# Reading a Minibinder for Acylphosphatase, One Residue at a Time

The target was acylphosphatase, a small bacterial enzyme from the Terrabacteria group; the chain used here may be one domain of it. Its binding surface combined a helical face, with residues between R50 and E62, and strand residues, chiefly V69 to P76.

Target sequence: MEAVHLLVSGTVQGVGYRAACRRAAESAGATGWVRNLDDGRVEAVVAGSREAVEAMVVWCHEGPRAAVVDRVEAAPLDAPPPGLADRFEVR

The binder was an 87-residue helical minibinder.

Starting design: MDDRDLPPEEQMRRLVERLRPVLIERARRNPAFADVSDEEIERLADEAGEELLRKVVVSPEQAERHREMVLGIRLKFMEKRLRRLLQ

Modelled complex:
């Protein structure tokens, strides 16, 4: 079980990013959450198999069609944070 | 001459270069690349490395500890780009 903390920069708010991220996570079999930050970035925690986490990092680099992703800052976590829901959440 | 004295971006570039042969070997064994020439596999691997270096930031220390994740991310970039080329 792997987990990663992600910060996504660019034109990534107001473009359907969080809803698309949830759909991608469900397809990959990952749990966690995604939220908008006040500074314009998107923040996420993604937990699952190594393959699911890797797929989500690649997905976050692309985002939905309307997004322009400048940077994805990924920080692997030692363990999934406690309190994650069974399903990927938009927060 | 210790890599740890280099800027983080250069440390990452050197790691990407060290992992290149392993990535290419994995791609050659992956059925998705069965009909892809060695030259194209190498080109895809280099493009995936540049994409990781430019847009997906992992600290050099974390990348060293998580080499398998770095390889996996690059391989998935290669697979995704290949899929687009074949469509």
């Amino acid at each position: 079980m792997e987990a990663v903390h992600l910060l996504v920069s660019g034109t990534v708010q107001g473009v359907g990013y969080r809803a698309a991220c949830r759909r991608a996570a469900e397809s990959a079999g990952a749990t966690g959450w995604v939220r908008n930050l006040d500074d314009g970035r998107v923040e996420a925690v993604v937990a699952g198999s190594r393959e699911a986490v890797e797929a989500m990092v690649v997905w976050c680099h692309e985002g939905p069609r309307a997004a322009v992703v400048d940077r994805v800052e990924a920080a692997p976590l030692d363990a999934p944070p406690p309190g994650l829901a069974d399903r990927f959440e938009v927060r | 001459m210790d890599d740890r004295d280099l800027p983080p971006e250069e440390q990452m570039r050197r790691l990407v270069e060290r992992l290149r042969p392993v990535l290419i070997e994995r791609a050659r064994r992956n059925p998705a690349f069965a009909d892809v020439s060695d030259e194209e596999i190498e080109r895809l691997a280099d493009e995936a490395g540049e994409e990781l270096l430019r847009k997906v930031v992992v600290s050099p220390e974390q990348a060293e500890r998580h080499r398998e994740m770095v390889l996996g991310i690059r391989l998935k970039f290669m697979e995704k780009r290949l899929r687009r080329l074949l469509q």

In the starting model, the binder met the target in two ways. Its loop residues K55 and V57 paired backbone to backbone with the target's V72 and A74, while V56 lay against the target's H61. Its long helix 4 faced the target's helical residues: M69, I73 and F77 supplied nonpolar contacts, and E68, K76 and R84 formed salt bridges with R50, E51 and E62. Q62 and H66 rested near the target's P76.

The structures and the binding results were all calculated; none was measured in a laboratory. Each variant below was compared with the best design so far, which was replaced only when a variant surpassed it.

1. The first variant carried R84K, near the end of helix 4. The binder's R84 had formed a salt bridge with the target's E62. Computed binding stayed about level, so R84 was kept. In the new model, K84 made no steady contact with the target. Lysine keeps the positive charge, which may be why losing the modelled salt bridge cost so little.

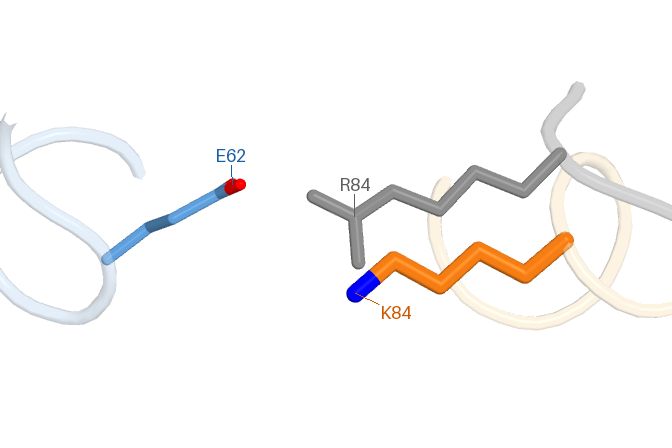
Close-up of R84K, with the old side chain in gray, the new one in orange and the target's E62 in blue. These views use one predicted model apiece and draw its polar contacts as dashes; the discussion ignores those that don't recur across predictions.

2. The next variant carried F77W, also on helix 4. The binder's F77 had lain against V58 and H61 of the target, a nonpolar residue beside an aromatic one. By the score the variant was neither superior nor inferior, and F77 stayed. W77 touched the same two residues. Elsewhere, M69 gained a contact with the target's E54 and K76 lost its salt bridge with E51. Both side chains are large and aromatic, which probably explains why they served about equally well.

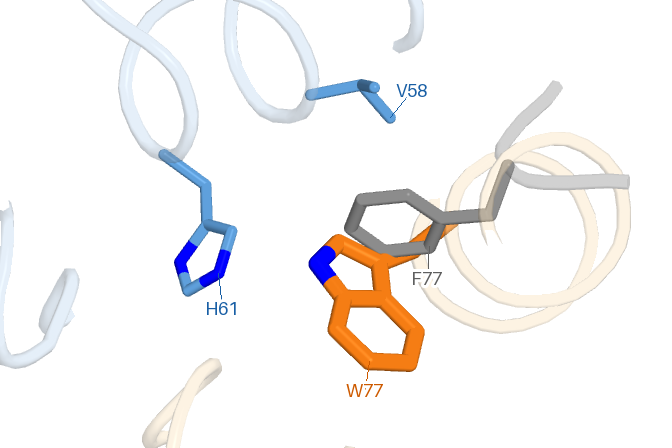
Close-up of F77W beside the target's V58 and H61.

3. E40M replaced a charged residue on the binder's helix 2 with a nonpolar one. E40 had made no steady contact with the target. The variant was predicted to bind about as tightly as the best design so far, which was left unchanged. M40 did not reach the target either, so the likely reason for the flat result is simply that this position lies outside the interface.

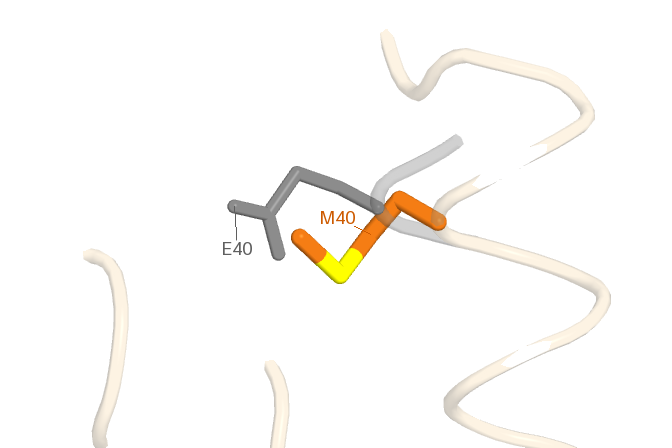
Close-up of E40M, where no target residue is close enough to be drawn.

4. E68Y fell near the start of helix 4, where the binder's E68 had formed a salt bridge with the target's R50. Computed binding went down, and E68 was retained. Y68 made only slight contact with R50. Tyrosine is neutral, so the loss of charge pairing with the positive arginine is a plausible cause.

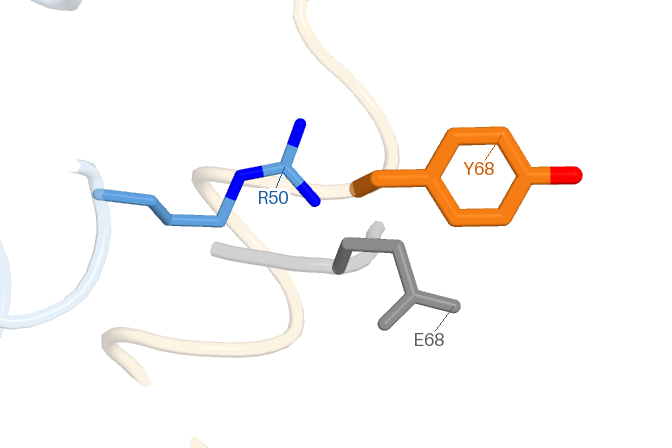
Close-up of E68Y near the target's R50.

5. V56T changed a loop residue between the binder's helices 2 and 3. V56 had made a nonpolar contact with the target's H61. This variant was a better predicted binder and became the best design so far, so T56 was carried forward. T56 still lay against H61 and now also formed a hydrogen bond with it, while the side chain of the neighboring K55 gained a hydrogen bond to the backbone of V69. Threonine has a hydroxyl group that valine lacks, and the added polar contact probably helped, though the shift at K55 may have contributed.

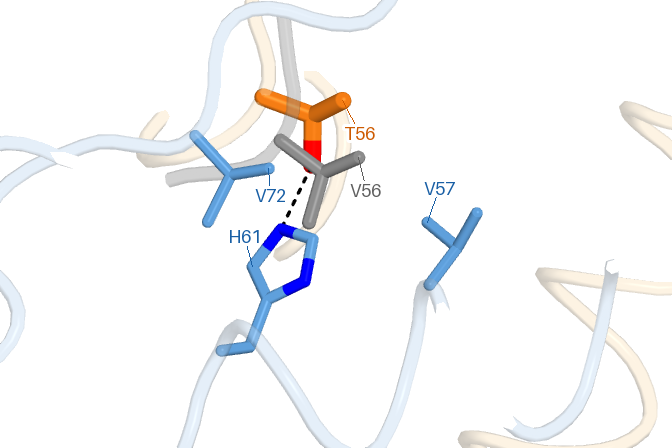
Close-up of V56T, with the target's V57, H61 and V72 drawn.

6. Q62F was then tried on helix 3 of the T56 design. The binder's Q62 had rested against A75 and P76 of the target, and its side chain had hydrogen-bonded to the backbone of P76. The variant was predicted to bind far more weakly, and Q62 remained. The model gave no reliable placement for the complex, so no new contacts can be read from it. Phenylalanine is bulkier and cannot replace the glutamine's side-chain hydrogen bond, and either difference might have contributed.

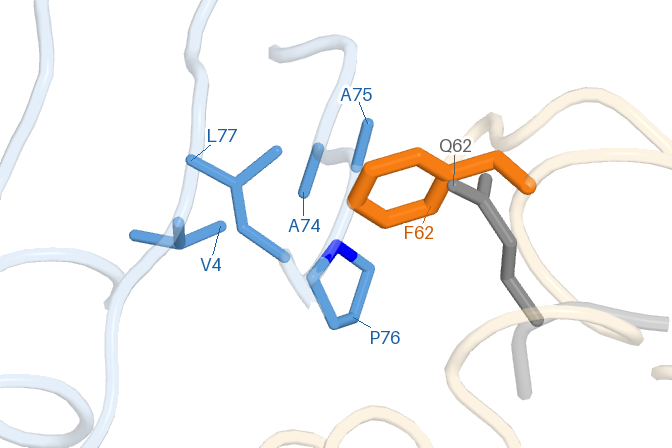
Close-up of Q62F laid onto the earlier design's pose, with the target's V4, A74, A75, P76 and L77 drawn.

7. K80T was on helix 4, where the binder's K80 had formed a salt bridge with the target's E62. Computed binding was essentially unchanged, and K80 stayed in place. T80 gave up that salt bridge but touched V58. Around it, K55 and Q62 lost their side-chain hydrogen bonds to the backbones of V69 and P76, I73 lost its contact with E54, and K55 and H66 gained others, including a hydrogen bond from H66 to the backbone of P76. The gains and losses may have roughly balanced.

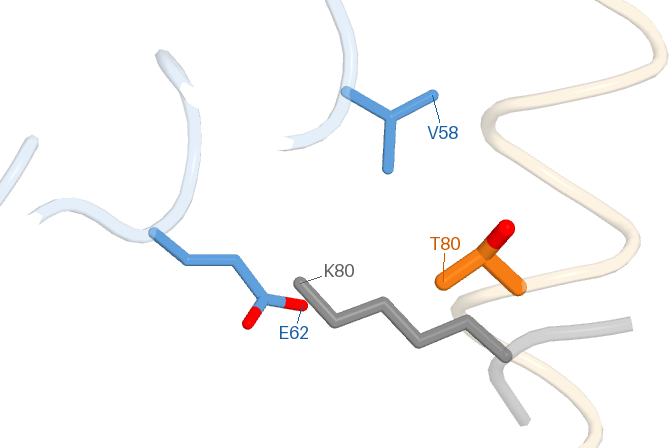
Close-up of K80T, with the target's V58 and E62 drawn.

8. K76N shortened a side chain in the middle of helix 4. The binder's K76 had lain across E51, E54 and A55 of the target and formed a salt bridge with E51. The variant was inferior by the score, so K76 was kept. N76 made a hydrogen bond to E54 in place of those contacts. F77 also lost its contact with V58, while H66 gained contacts with L77 and D78. Asparagine is shorter and uncharged, which probably made it a weaker partner for this acidic patch.

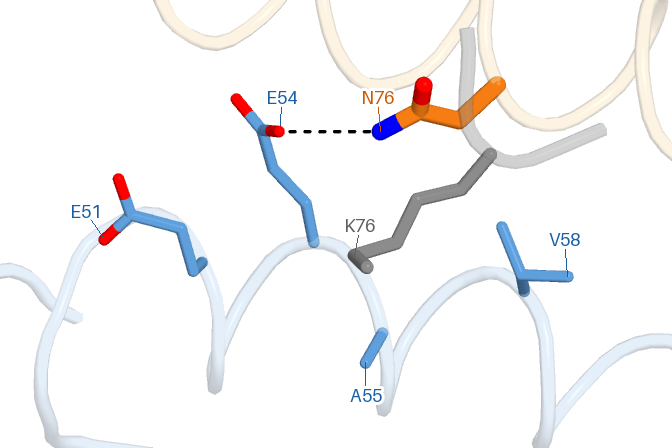
Close-up of K76N, with the target's E51, E54, A55 and V58 drawn.

9. V57I made a small enlargement in the binder's loop. V57 had touched R71 and E73 of the target, while its backbone paired with V72 and A74. The prediction showed no meaningful difference, and V57 was retained. I57 kept all of these contacts. The two side chains are similar in size and both nonpolar, so an even result is unsurprising.

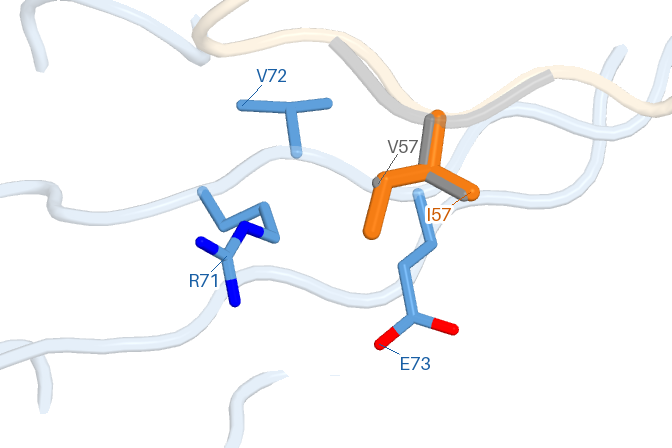
Close-up of V57I, with the target's R71, V72 and E73 drawn.

10. K80R returned to helix 4, where the binder's K80 had held its salt bridge with the target's E62. The variant was predicted to bind more tightly, and it became the best design so far, now carrying both T56 and R80. R80 kept the salt bridge and also lay against V58, although M69 lost its contact with P76. T80 had touched V58 without the charge and brought no gain, so the combination of charge and reach may be what mattered.

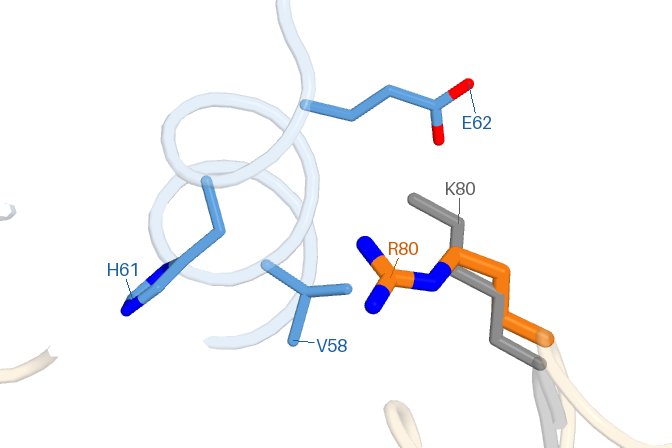
Close-up of K80R, with the target's V58, H61 and E62 drawn.

11. Q62F was tested again, this time alongside R80. The binder's Q62 still touched A75 and P76 of the target and hydrogen-bonded to the backbone of P76. Once more, computed binding fell sharply, and Q62 was kept. No dependable arrangement of the complex emerged, so the new contacts remain unknown. The added bulk and the lost hydrogen-bonding group are still reasonable suspects.

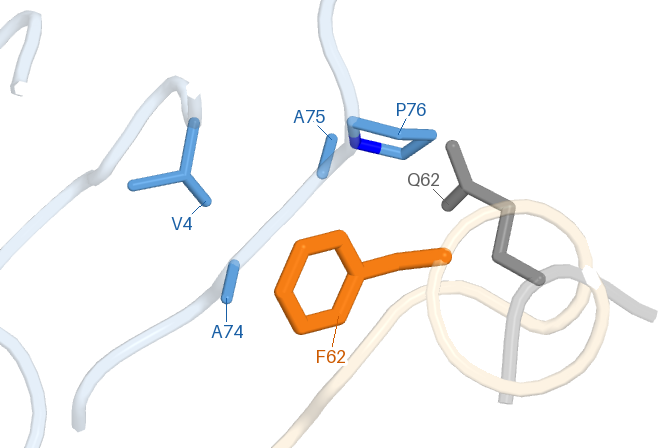
Close-up of Q62F in the R80 design, with the target's V4, A74, A75 and P76 drawn.

12. R67P changed a residue at the beginning of helix 4. The binder's R67 had made no steady contact with the target. The variant was a poorer predicted binder, and R67 stayed. P67 made no steady contact either, but the surroundings shifted: K55 and Q62 lost side-chain hydrogen bonds to the backbones of V69 and P76, and I73 lost its contact with E54, while H66 gained hydrogen bonds to D78 and the backbone of P76. Proline's rigid ring may have disturbed the binder locally, an indirect effect at most.

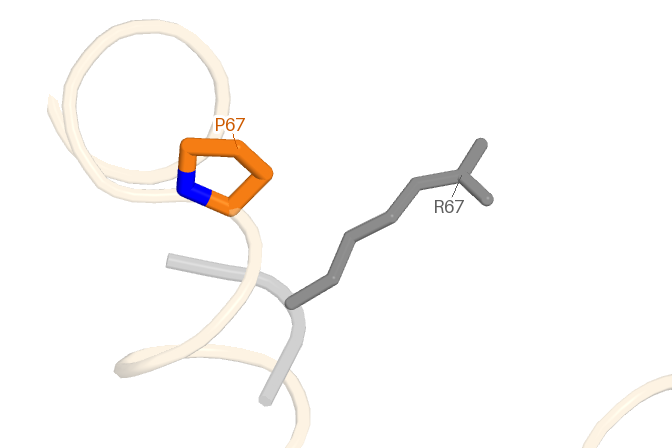
Close-up of R67P, where no target residue is close enough to be drawn.

13. S59P placed a proline in the binder's loop, where S59 had made no steady contact with the target. Computed binding went down, and S59 was retained. Yet P59 touched the target's A75, and M69 regained its contact with P76. The contacts do not explain this result.

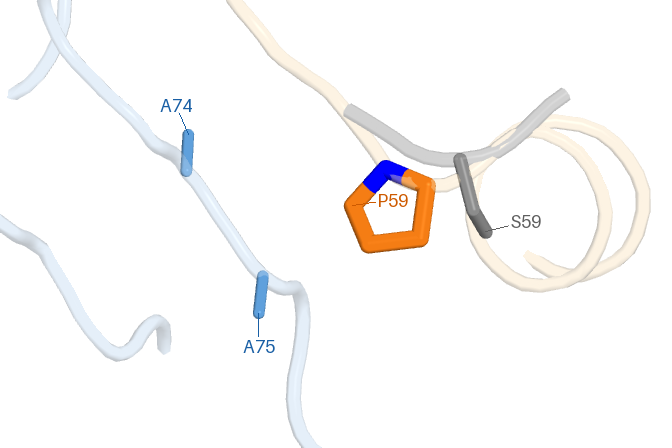
Close-up of S59P, with the target's A74 and A75 drawn.

14. E51D shortened an acidic side chain on the binder's helix 2. E51 had touched H61 of the target in the starting model, but made no steady contact in the best design so far. The variant was predicted to bind more weakly, so E51 remained. D51 made no steady contact. The side chain of K55 lost its hydrogen bond to the backbone of V69, and K76 lost its contact with the target's V58; the binder's own V58 gained one with A74, and M69 one with P76. Charge was preserved, so the shorter side chain may have acted indirectly.

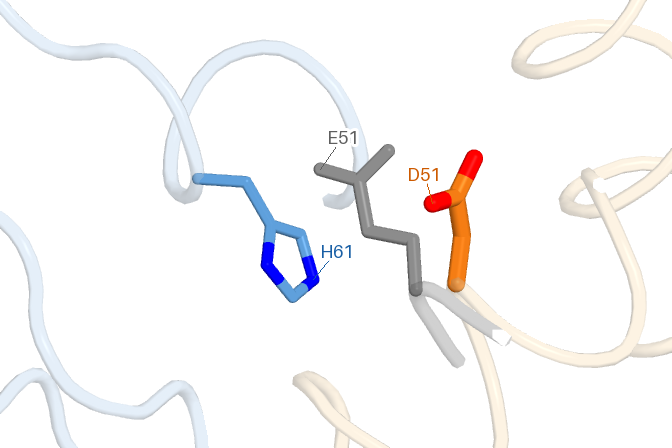
Close-up of E51D, with the target's H61 drawn.

15. F77N put a small polar residue where the binder's F77 had lain against V58 and H61 of the target. The variant was far inferior by the score, and F77 was kept. The predicted complex was too uncertain to assign contacts to N77. Asparagine lacks the large aromatic surface that F77 and W77 share, which is the likeliest reason.

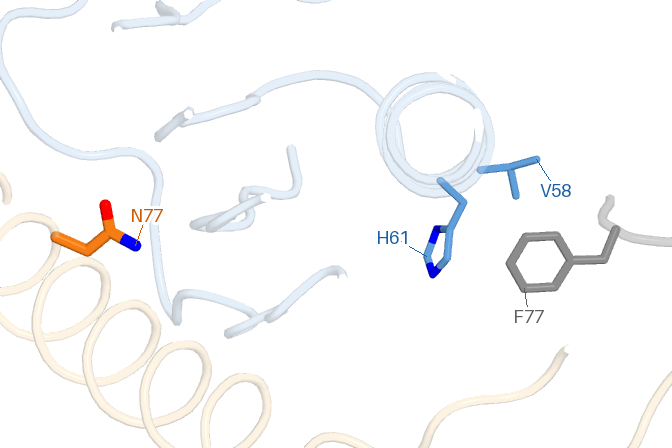
Close-up of F77N laid onto the earlier design's pose, with the target's V58 and H61 drawn.

16. E68K reversed the charge on helix 4 where the binder's E68 lay against the target's R50. Predicted binding dropped by a large margin, and E68 stayed. No trustworthy position was found for K68. Placing a positive lysine near a positive arginine probably caused repulsion, in keeping with the milder loss seen for neutral Y68.

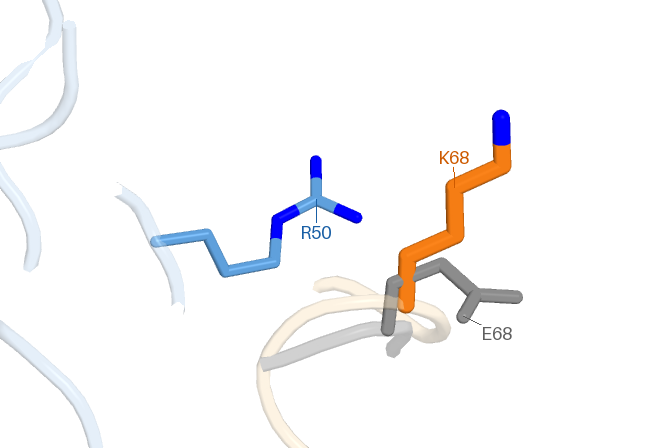
Close-up of E68K laid onto the earlier design's pose, with the target's R50 drawn.

The overall best was the design carrying V56T and K80R, and its computed binding was far better than that of the starting design.

Final design: MDDRDLPPEEQMRRLVERLRPVLIERARRNPAFADVSDEEIERLADEAGEELLRKTVVSPEQAERHREMVLGIRLKFMERRLRRLLQ

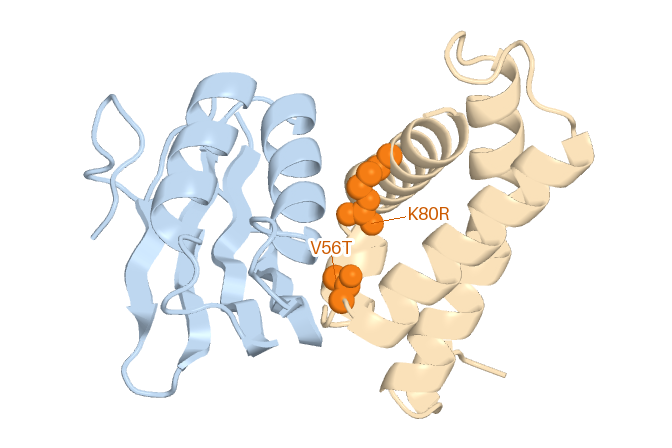
The whole final complex, with the target in pale blue, the binder in pale orange and the side chains that differ from the start as orange spheres.

## What this target wants from a binder

The predictions favor a binder that pairs its loop backbone with the target's V72 and A74 and lays a helix along the face from R50 to E62. In the loop, position 56 favored threonine, which can both touch H61 and hydrogen-bond with it, while position 57 accepted either valine or isoleucine.

On helix 4, charge should complement the target. Position 68 favored glutamate opposite R50, with a neutral tyrosine worse and a positive lysine far worse. Position 76 favored lysine over asparagine near E51 and E54. Position 80 favored arginine, which met both E62 and V58; lysine and threonine were about equal to each other. At position 84, arginine and lysine performed alike. Position 77 needs a large aromatic side chain against V58 and H61, and a small polar one should be avoided.

Glutamine suited position 62 beside A75 and P76, where phenylalanine failed badly in two backgrounds. Away from direct contact, prolines at 59 and 67 and the shorter aspartate at 51 were all unfavorable, for reasons the contacts leave uncertain. K55, H66, M69 and I73 also touch the target, but they were never varied, so their preferences remain open.